The binder covered a largely charged surface of large ribosomal subunit protein uL24, made of strand segments and the loops beside them. The binder was a nanobody, numbered here sequentially along its chain rather than by an antibody scheme.

Target: MSAGKRKFHIKAGDTVYVVAGKEKGKTGKVLRIDRDAEKAFVEKLNIIKRHSRPTQKNPGGGIIEKEAGIHVSNLMLYDSEGGKPAKVGYRIGEDGGKERYNKKTGKEI

Starting nanobody: QVQLVESGGGSVQAGGSLRLSCAASGNTSSLLTMGWFRQGPGKEREGVASIYTFNGRTYYTDSVKGRFTISQDNAKNTIYLQMNSLKPEDTAMYFCAGADGIVRTALDPDAYDYWGRGTQVTVSS

At the start, CDR1 and CDR2 lay over target L31, R32, D34, D36 and F41. CDR3 ran along target I64 to E67 and reached R50, S52 and R53, while framework E44 met target T55 and Q56.

All structures and outcomes here were computed, and none was measured. Each mutant was built on and compared with the reference, the best design up to that point.

## Mutant 1

T28I/L32V, in CDR1, was predicted to be beneficial and became the reference. Position 28 only grazed target R32 with either side chain. The smaller V32 kept contact with target F41 but left R32, which binder F54 now touched. In CDR3, T105 gained a hydrogen bond to the target E65 backbone, while other contacts were lost. Neither mutation could be credited alone.

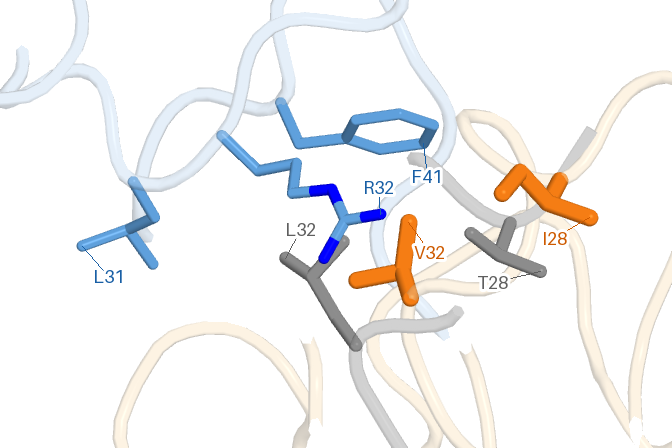
L32V and T28I near target L31, R32 and F41, with old side chains gray, new ones orange and target residues blue. These views use one predicted model apiece and draw its polar contacts as dashes; only those that persist from model to model count as bonds in the text.

## Mutant 2

V32L/D110G ranked far lower, with no reliable binding mode. Binder D110, in CDR3, had rested against target S52, R53 and I64 and hydrogen-bonded to R50 and R53. Since the starting design had accommodated L32, removal of the aspartate side chain was the likelier cause.

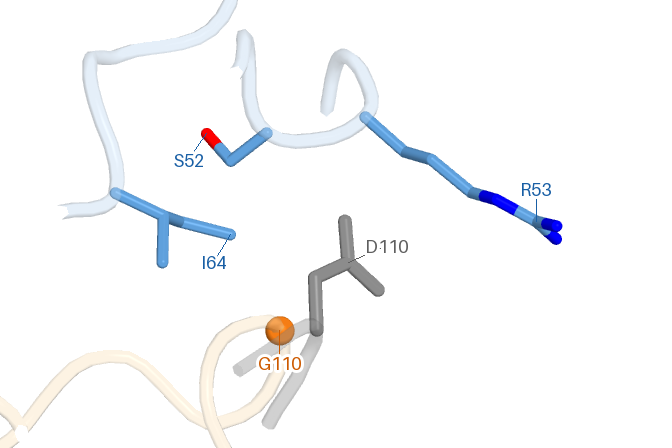
D110G beside target S52, R53 and I64.

## Mutant 3

T105N, in CDR3, was predicted to be deleterious. Threonine had leaned on target I64 and hydrogen-bonded to the E65 backbone, whereas asparagine only brushed E65. Binder D108 also lost its bond to target S52. A small hydroxyl side chain may fit here better than an amide.

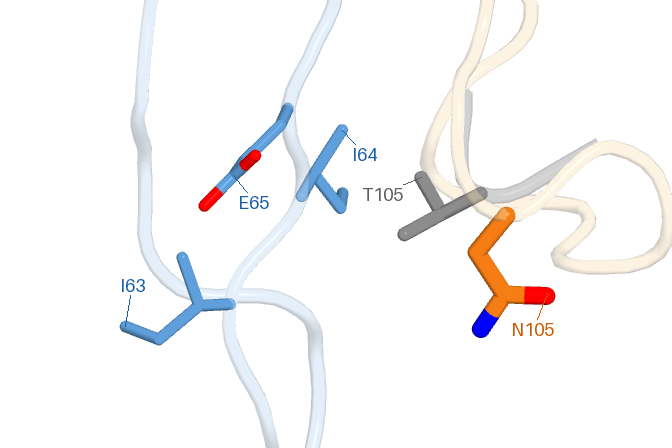
T105N beside target I63, I64 and E65.

## Mutant 4

S29P/I102L/R104S/D108E ranked far lower and could not be placed with confidence. Binder I102 and R104 had paired backbone to backbone with target E67 and E65, and R104 had formed a salt bridge with E67. Binder S29 had hydrogen-bonded to target D34 and D36, and D108 to target S52. With several anchors altered together, the cause was unresolved.

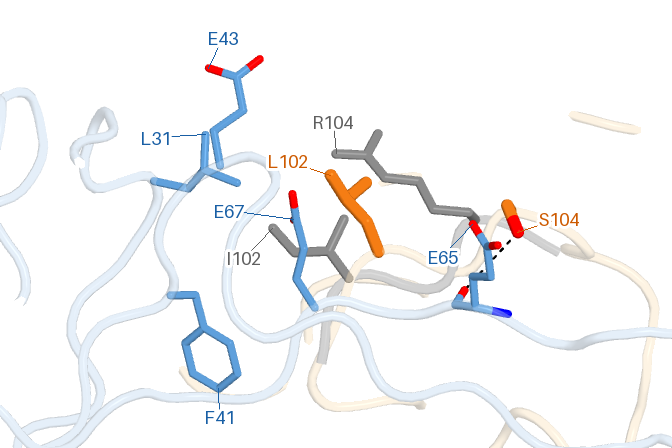
I102L and R104S with target L31, F41, E65 and E67.

## Mutant 5

S29D ranked higher and was carried forward. Serine's hydrogen bonds to target D34 and D36 gave way to a bond to the target R35 backbone, and the binder backbone at 28 and 29 now bonded to target R32. Framework E46 also gained a salt bridge with target K57. The firmer seating of CDR1 apparently outweighed placing a negative charge near target D34.

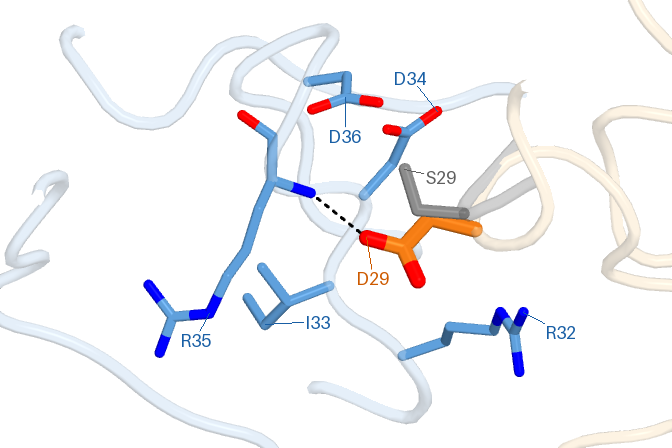
S29D beside target R32, D34, R35 and D36.

## Mutant 6

N27I, in CDR1, was predicted to be strongly deleterious. Both side chains made only glancing contact with target D36, so direct contacts explained little. However, binder I28 lost its backbone bond to target R32, and binder D29 came near the like-charged target D36, suggesting that asparagine helped position the loop.

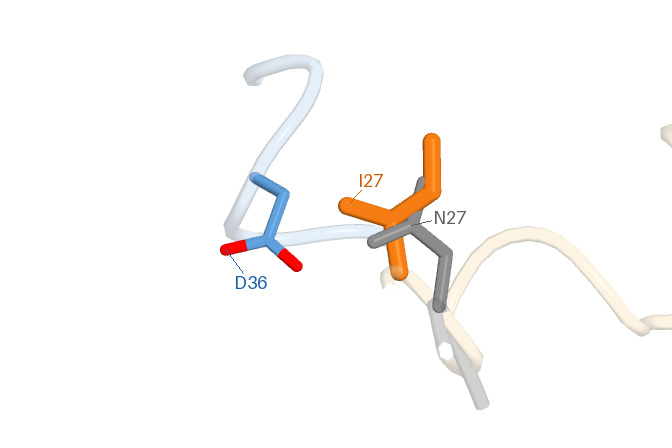
N27I beside target D36.

## Mutant 7

S30Y ranked far lower. Tyrosine pressed against target D34 and F41, where serine had scarcely reached D34. Although other contacts appeared, the bonds from binder I28 to target R32 and from binder D29 to target R35 disappeared. The rigid ring may have gained its contacts by displacing CDR1.

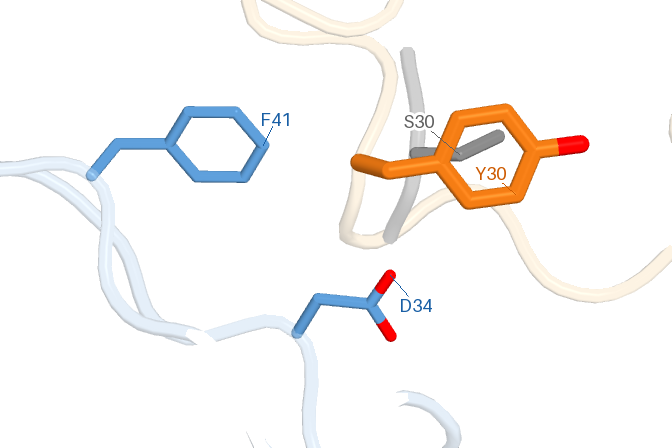
S30Y beside target D34 and F41.

## Mutant 8

N27D/T105D/D110P/A111M was predicted to be highly deleterious, leaving no dependable pose. Binder T105, D110 and A111 had all touched target I64, while N27 lay near target D36. The new aspartates could have been repelled by target D36 and E65, and proline could have distorted CDR3, but these effects were not separated.

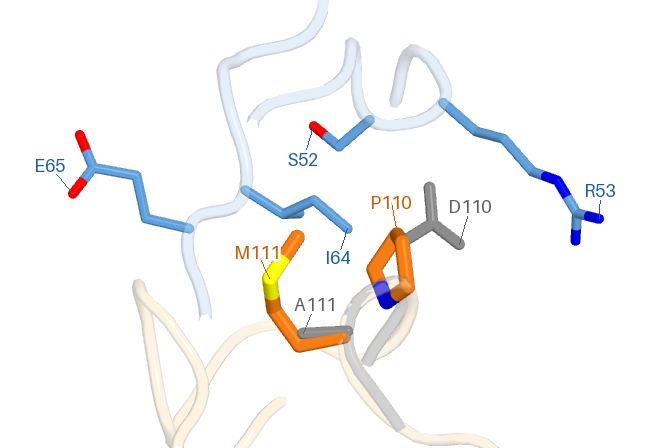
D110P and A111M, laid onto the earlier design's pose, with target S52, R53, I64 and E65.

## Mutant 9

S30R was predicted to be neutral, and the reference stayed. Arginine turned a marginal contact with target D34 into a salt bridge. Unlike tyrosine, this flexible side chain was tolerated, but an exposed ion pair may barely repay the cost of ordering it and shedding water.

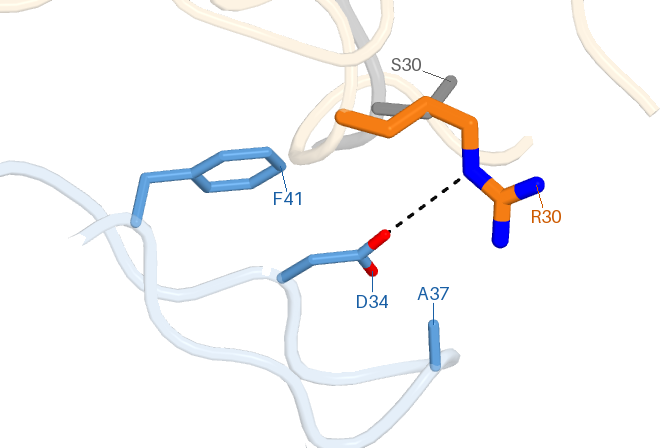
S30R beside target D34, A37 and F41.

## Mutant 10

V103L/R104H/T105S/D110E, all in CDR3, ranked higher and became the reference. Binder L103 lay against target K66, as valine had. H104 kept the backbone pairing with target E65, replaced the E67 salt bridge with hydrogen bonds to E65 and E67, and reached target I47. The longer E110 left target I64 but gained a salt bridge with R53 and a backbone bond to R50.

S105 gave up threonine's contact with target I64 and its bond to E65, much as asparagine had. Gains at 104 and 110 may have compensated, though no mutation was isolated.

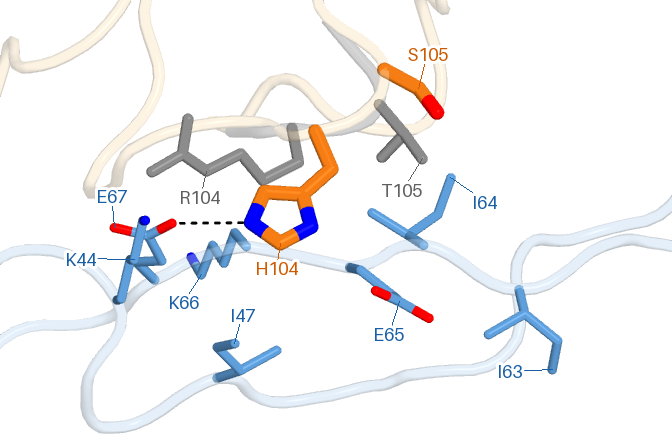
R104H and T105S with target I47, I64, E65 and E67.

## Mutant 11

T53E/I102N ranked far lower, and its placement was uncertain. Binder T53, in CDR2, had hydrogen-bonded to target R32, and I102 had nestled against target L31 and E67. Glutamate might have complemented R32, but either its length or the loss of the nonpolar side chain at 102 could have upset the fit.

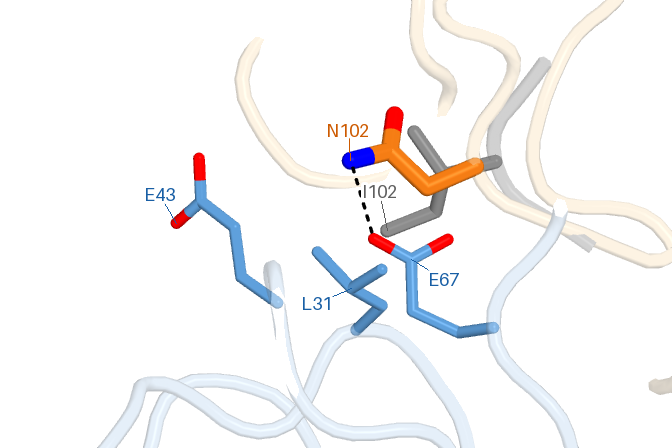
I102N beside target L31, E43 and E67.

## Mutant 12

D29F was predicted to be deleterious. Phenylalanine kept the backbone bond to target R32 and touched target M1 and D34, but lost the bond to the R35 backbone. Binder N27 also lost a hydrogen bond to target D34. These polar links seemed to matter more than relieving the charge repulsion.

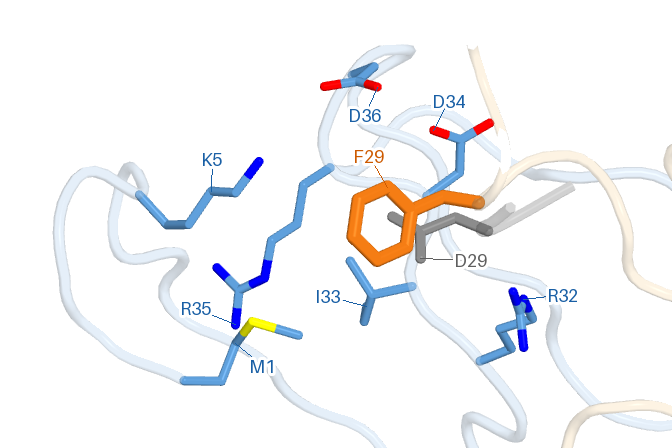
D29F with target M1, R32, D34 and R35.

## Mutant 13

D29K/F54R ranked far lower and yielded no trustworthy complex. Lysine removed the carboxylate beside target R35, and arginine replaced the CDR2 ring that had covered target L31. Both added positive charge near target arginines, so either could have been responsible.

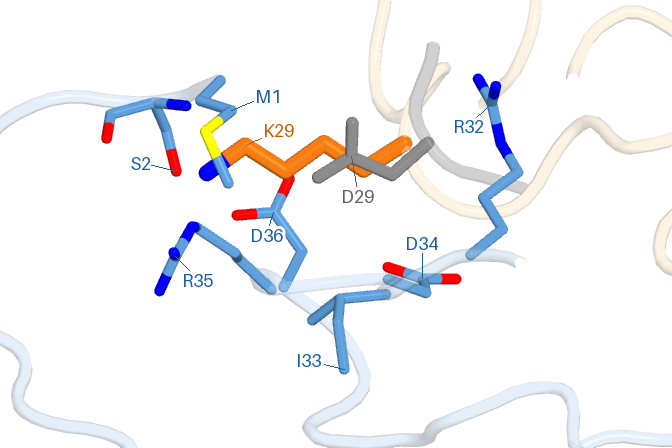
D29K, laid onto the earlier design's pose, with target R32, D34, R35 and D36.

## Mutant 14

T53R/D108L was predicted to be strongly deleterious, with no settled pose. Binder D108 had only skimmed target I64, whereas T53 had hydrogen-bonded to target R32. Setting arginine against arginine was a plausible cause, although D108 might also have supported the shape of CDR3.

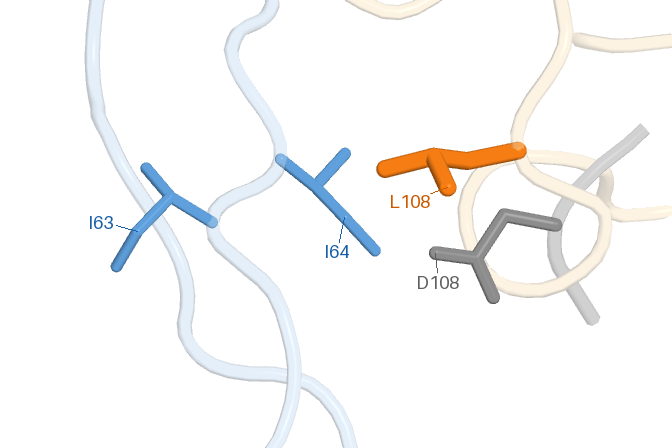
D108L beside target I63 and I64.

## Mutant 15

D29E was predicted to be neutral and was not carried forward. Glutamate preserved aspartate's bonds to target R32 and R35 and added a salt bridge with R35, while binder V32 lost contact with target R32. Either acid appeared to suit this position.

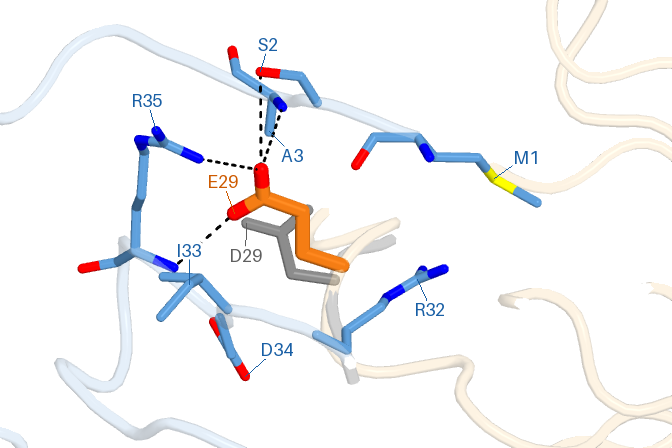
D29E with target R32, D34 and R35.

## Mutant 16

N27L/S30G/L31P/F54I ranked far lower, without a credible binding mode. Binder N27 had bonded to target D34, and F54 had covered target L31. Binder S30 and L31 had made little contact, but glycine and proline could have reshaped CDR1. The nonpolar replacement at 27 echoed N27I, without establishing it as the cause.

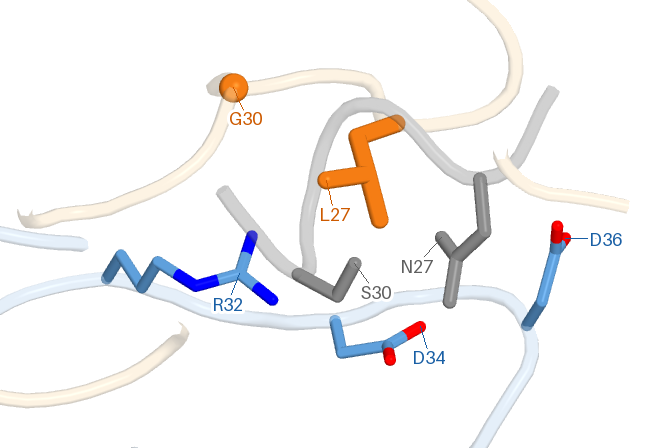
N27L and S30G with target R32, D34 and D36.

## Mutant 17

I102R/L103R was predicted to be highly deleterious, and no pose was convincing. Binder I102 had contacted target L31 and E67, and L103 had lain along target K66. Despite the nearby target glutamates, arginines probably suited these nonpolar contacts poorly, and R103 could have repelled K66.

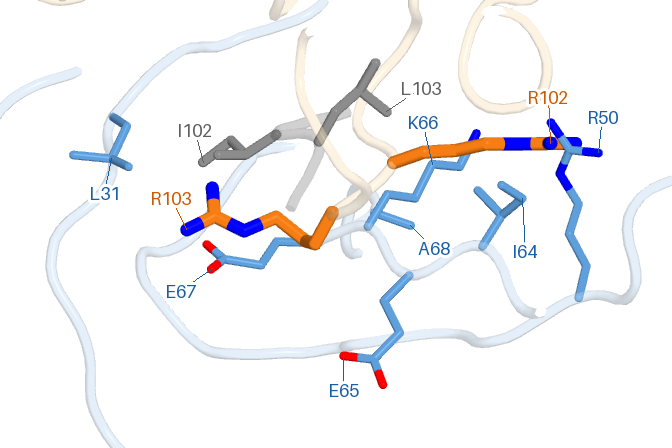
I102R and L103R, laid onto the earlier design's pose, with target L31, E65, K66 and E67.

## Mutant 18

D29N/L31R/T53P/D100E ranked far lower and was not reliably positioned. The mutations removed the charge at binder 29, put a positive charge near target R32 and eliminated the threonine that had bonded to it. Binder D100 had also made a backbone bond to target K66. Their separate effects were unknown.

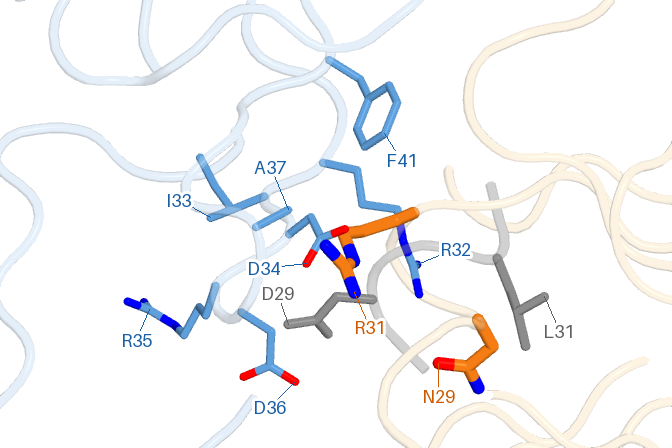
D29N and L31R, laid onto the earlier design's pose, with target R32, D34, R35 and F41.

## Mutant 19

I102A/S105R was predicted to be strongly deleterious, again without a secure pose. Alanine removed most of the side chain that had met target L31 and E67. Arginine added bulk where binder S105 had just grazed target E65. Either could have disturbed the backbone pairing of CDR3.

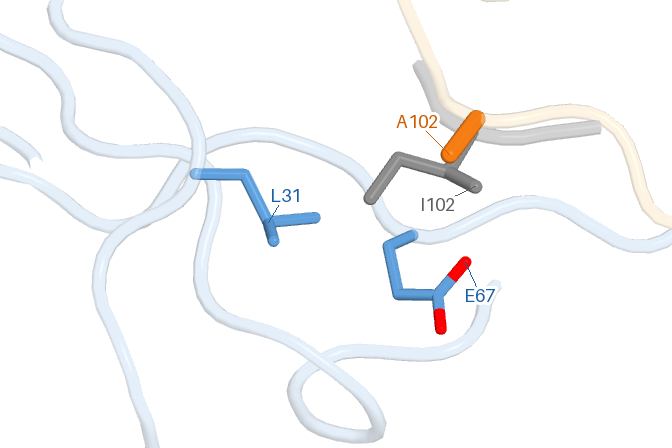
I102A beside target L31 and E67.

## What the predictions favor

Mutant 10 was the best design overall. It carried T28I/S29D/L32V/V103L/R104H/T105S/D110E, ranked far higher than the starting nanobody and had a confidently predicted interface.

Final nanobody: QVQLVESGGGSVQAGGSLRLSCAASGNIDSLVTMGWFRQGPGKEREGVASIYTFNGRTYYTDSVKGRFTISQDNAKNTIYLQMNSLKPEDTAMYFCAGADGILHSALDPEAYDYWGRGTQVTVSS

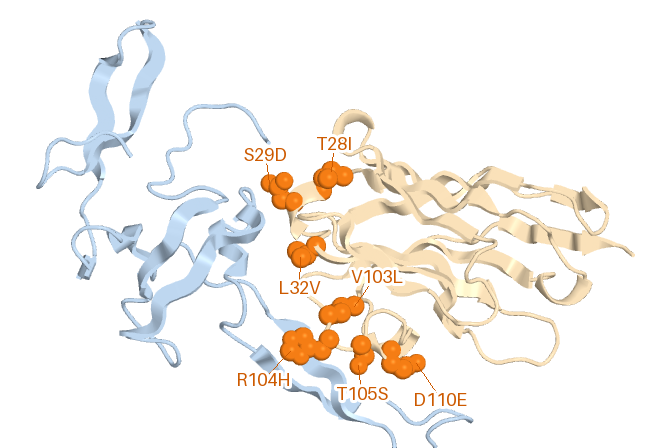
The final complex, with the target pale blue, the binder pale orange and side chains that differ from the start as orange spheres.

In CDR3, the predictions favored backbone pairing of binder 102 and 104 with target E67 and E65. The best design supported this with isoleucine at 102 against target L31, leucine at 103 along target K66, a hydrogen-bonding histidine at 104 and a small hydroxyl side chain at 105. Acids at binder 110 and 113 complemented target R53 and K66. Every mutant that replaced I102 lost its pose, although each carried other mutations.

In CDR1, single mutations gave clearer evidence, favoring asparagine at 27 and an acid at 29 that could bond to the target R35 backbone. The best design also held target R32 through the CDR1 backbone and T53, and covered target F41 and L31 with binder V32 and F54.

The predictions argued against isoleucine at 27, aromatic rings at 29 or 30, and asparagine at 105. Less certainly, they disfavored new positive charges near target R32 or K66 and removal of the acid at 110. Extra contacts or salt bridges alone did not ensure a higher rank, and preserving the backbone hydrogen bonds appeared to matter more.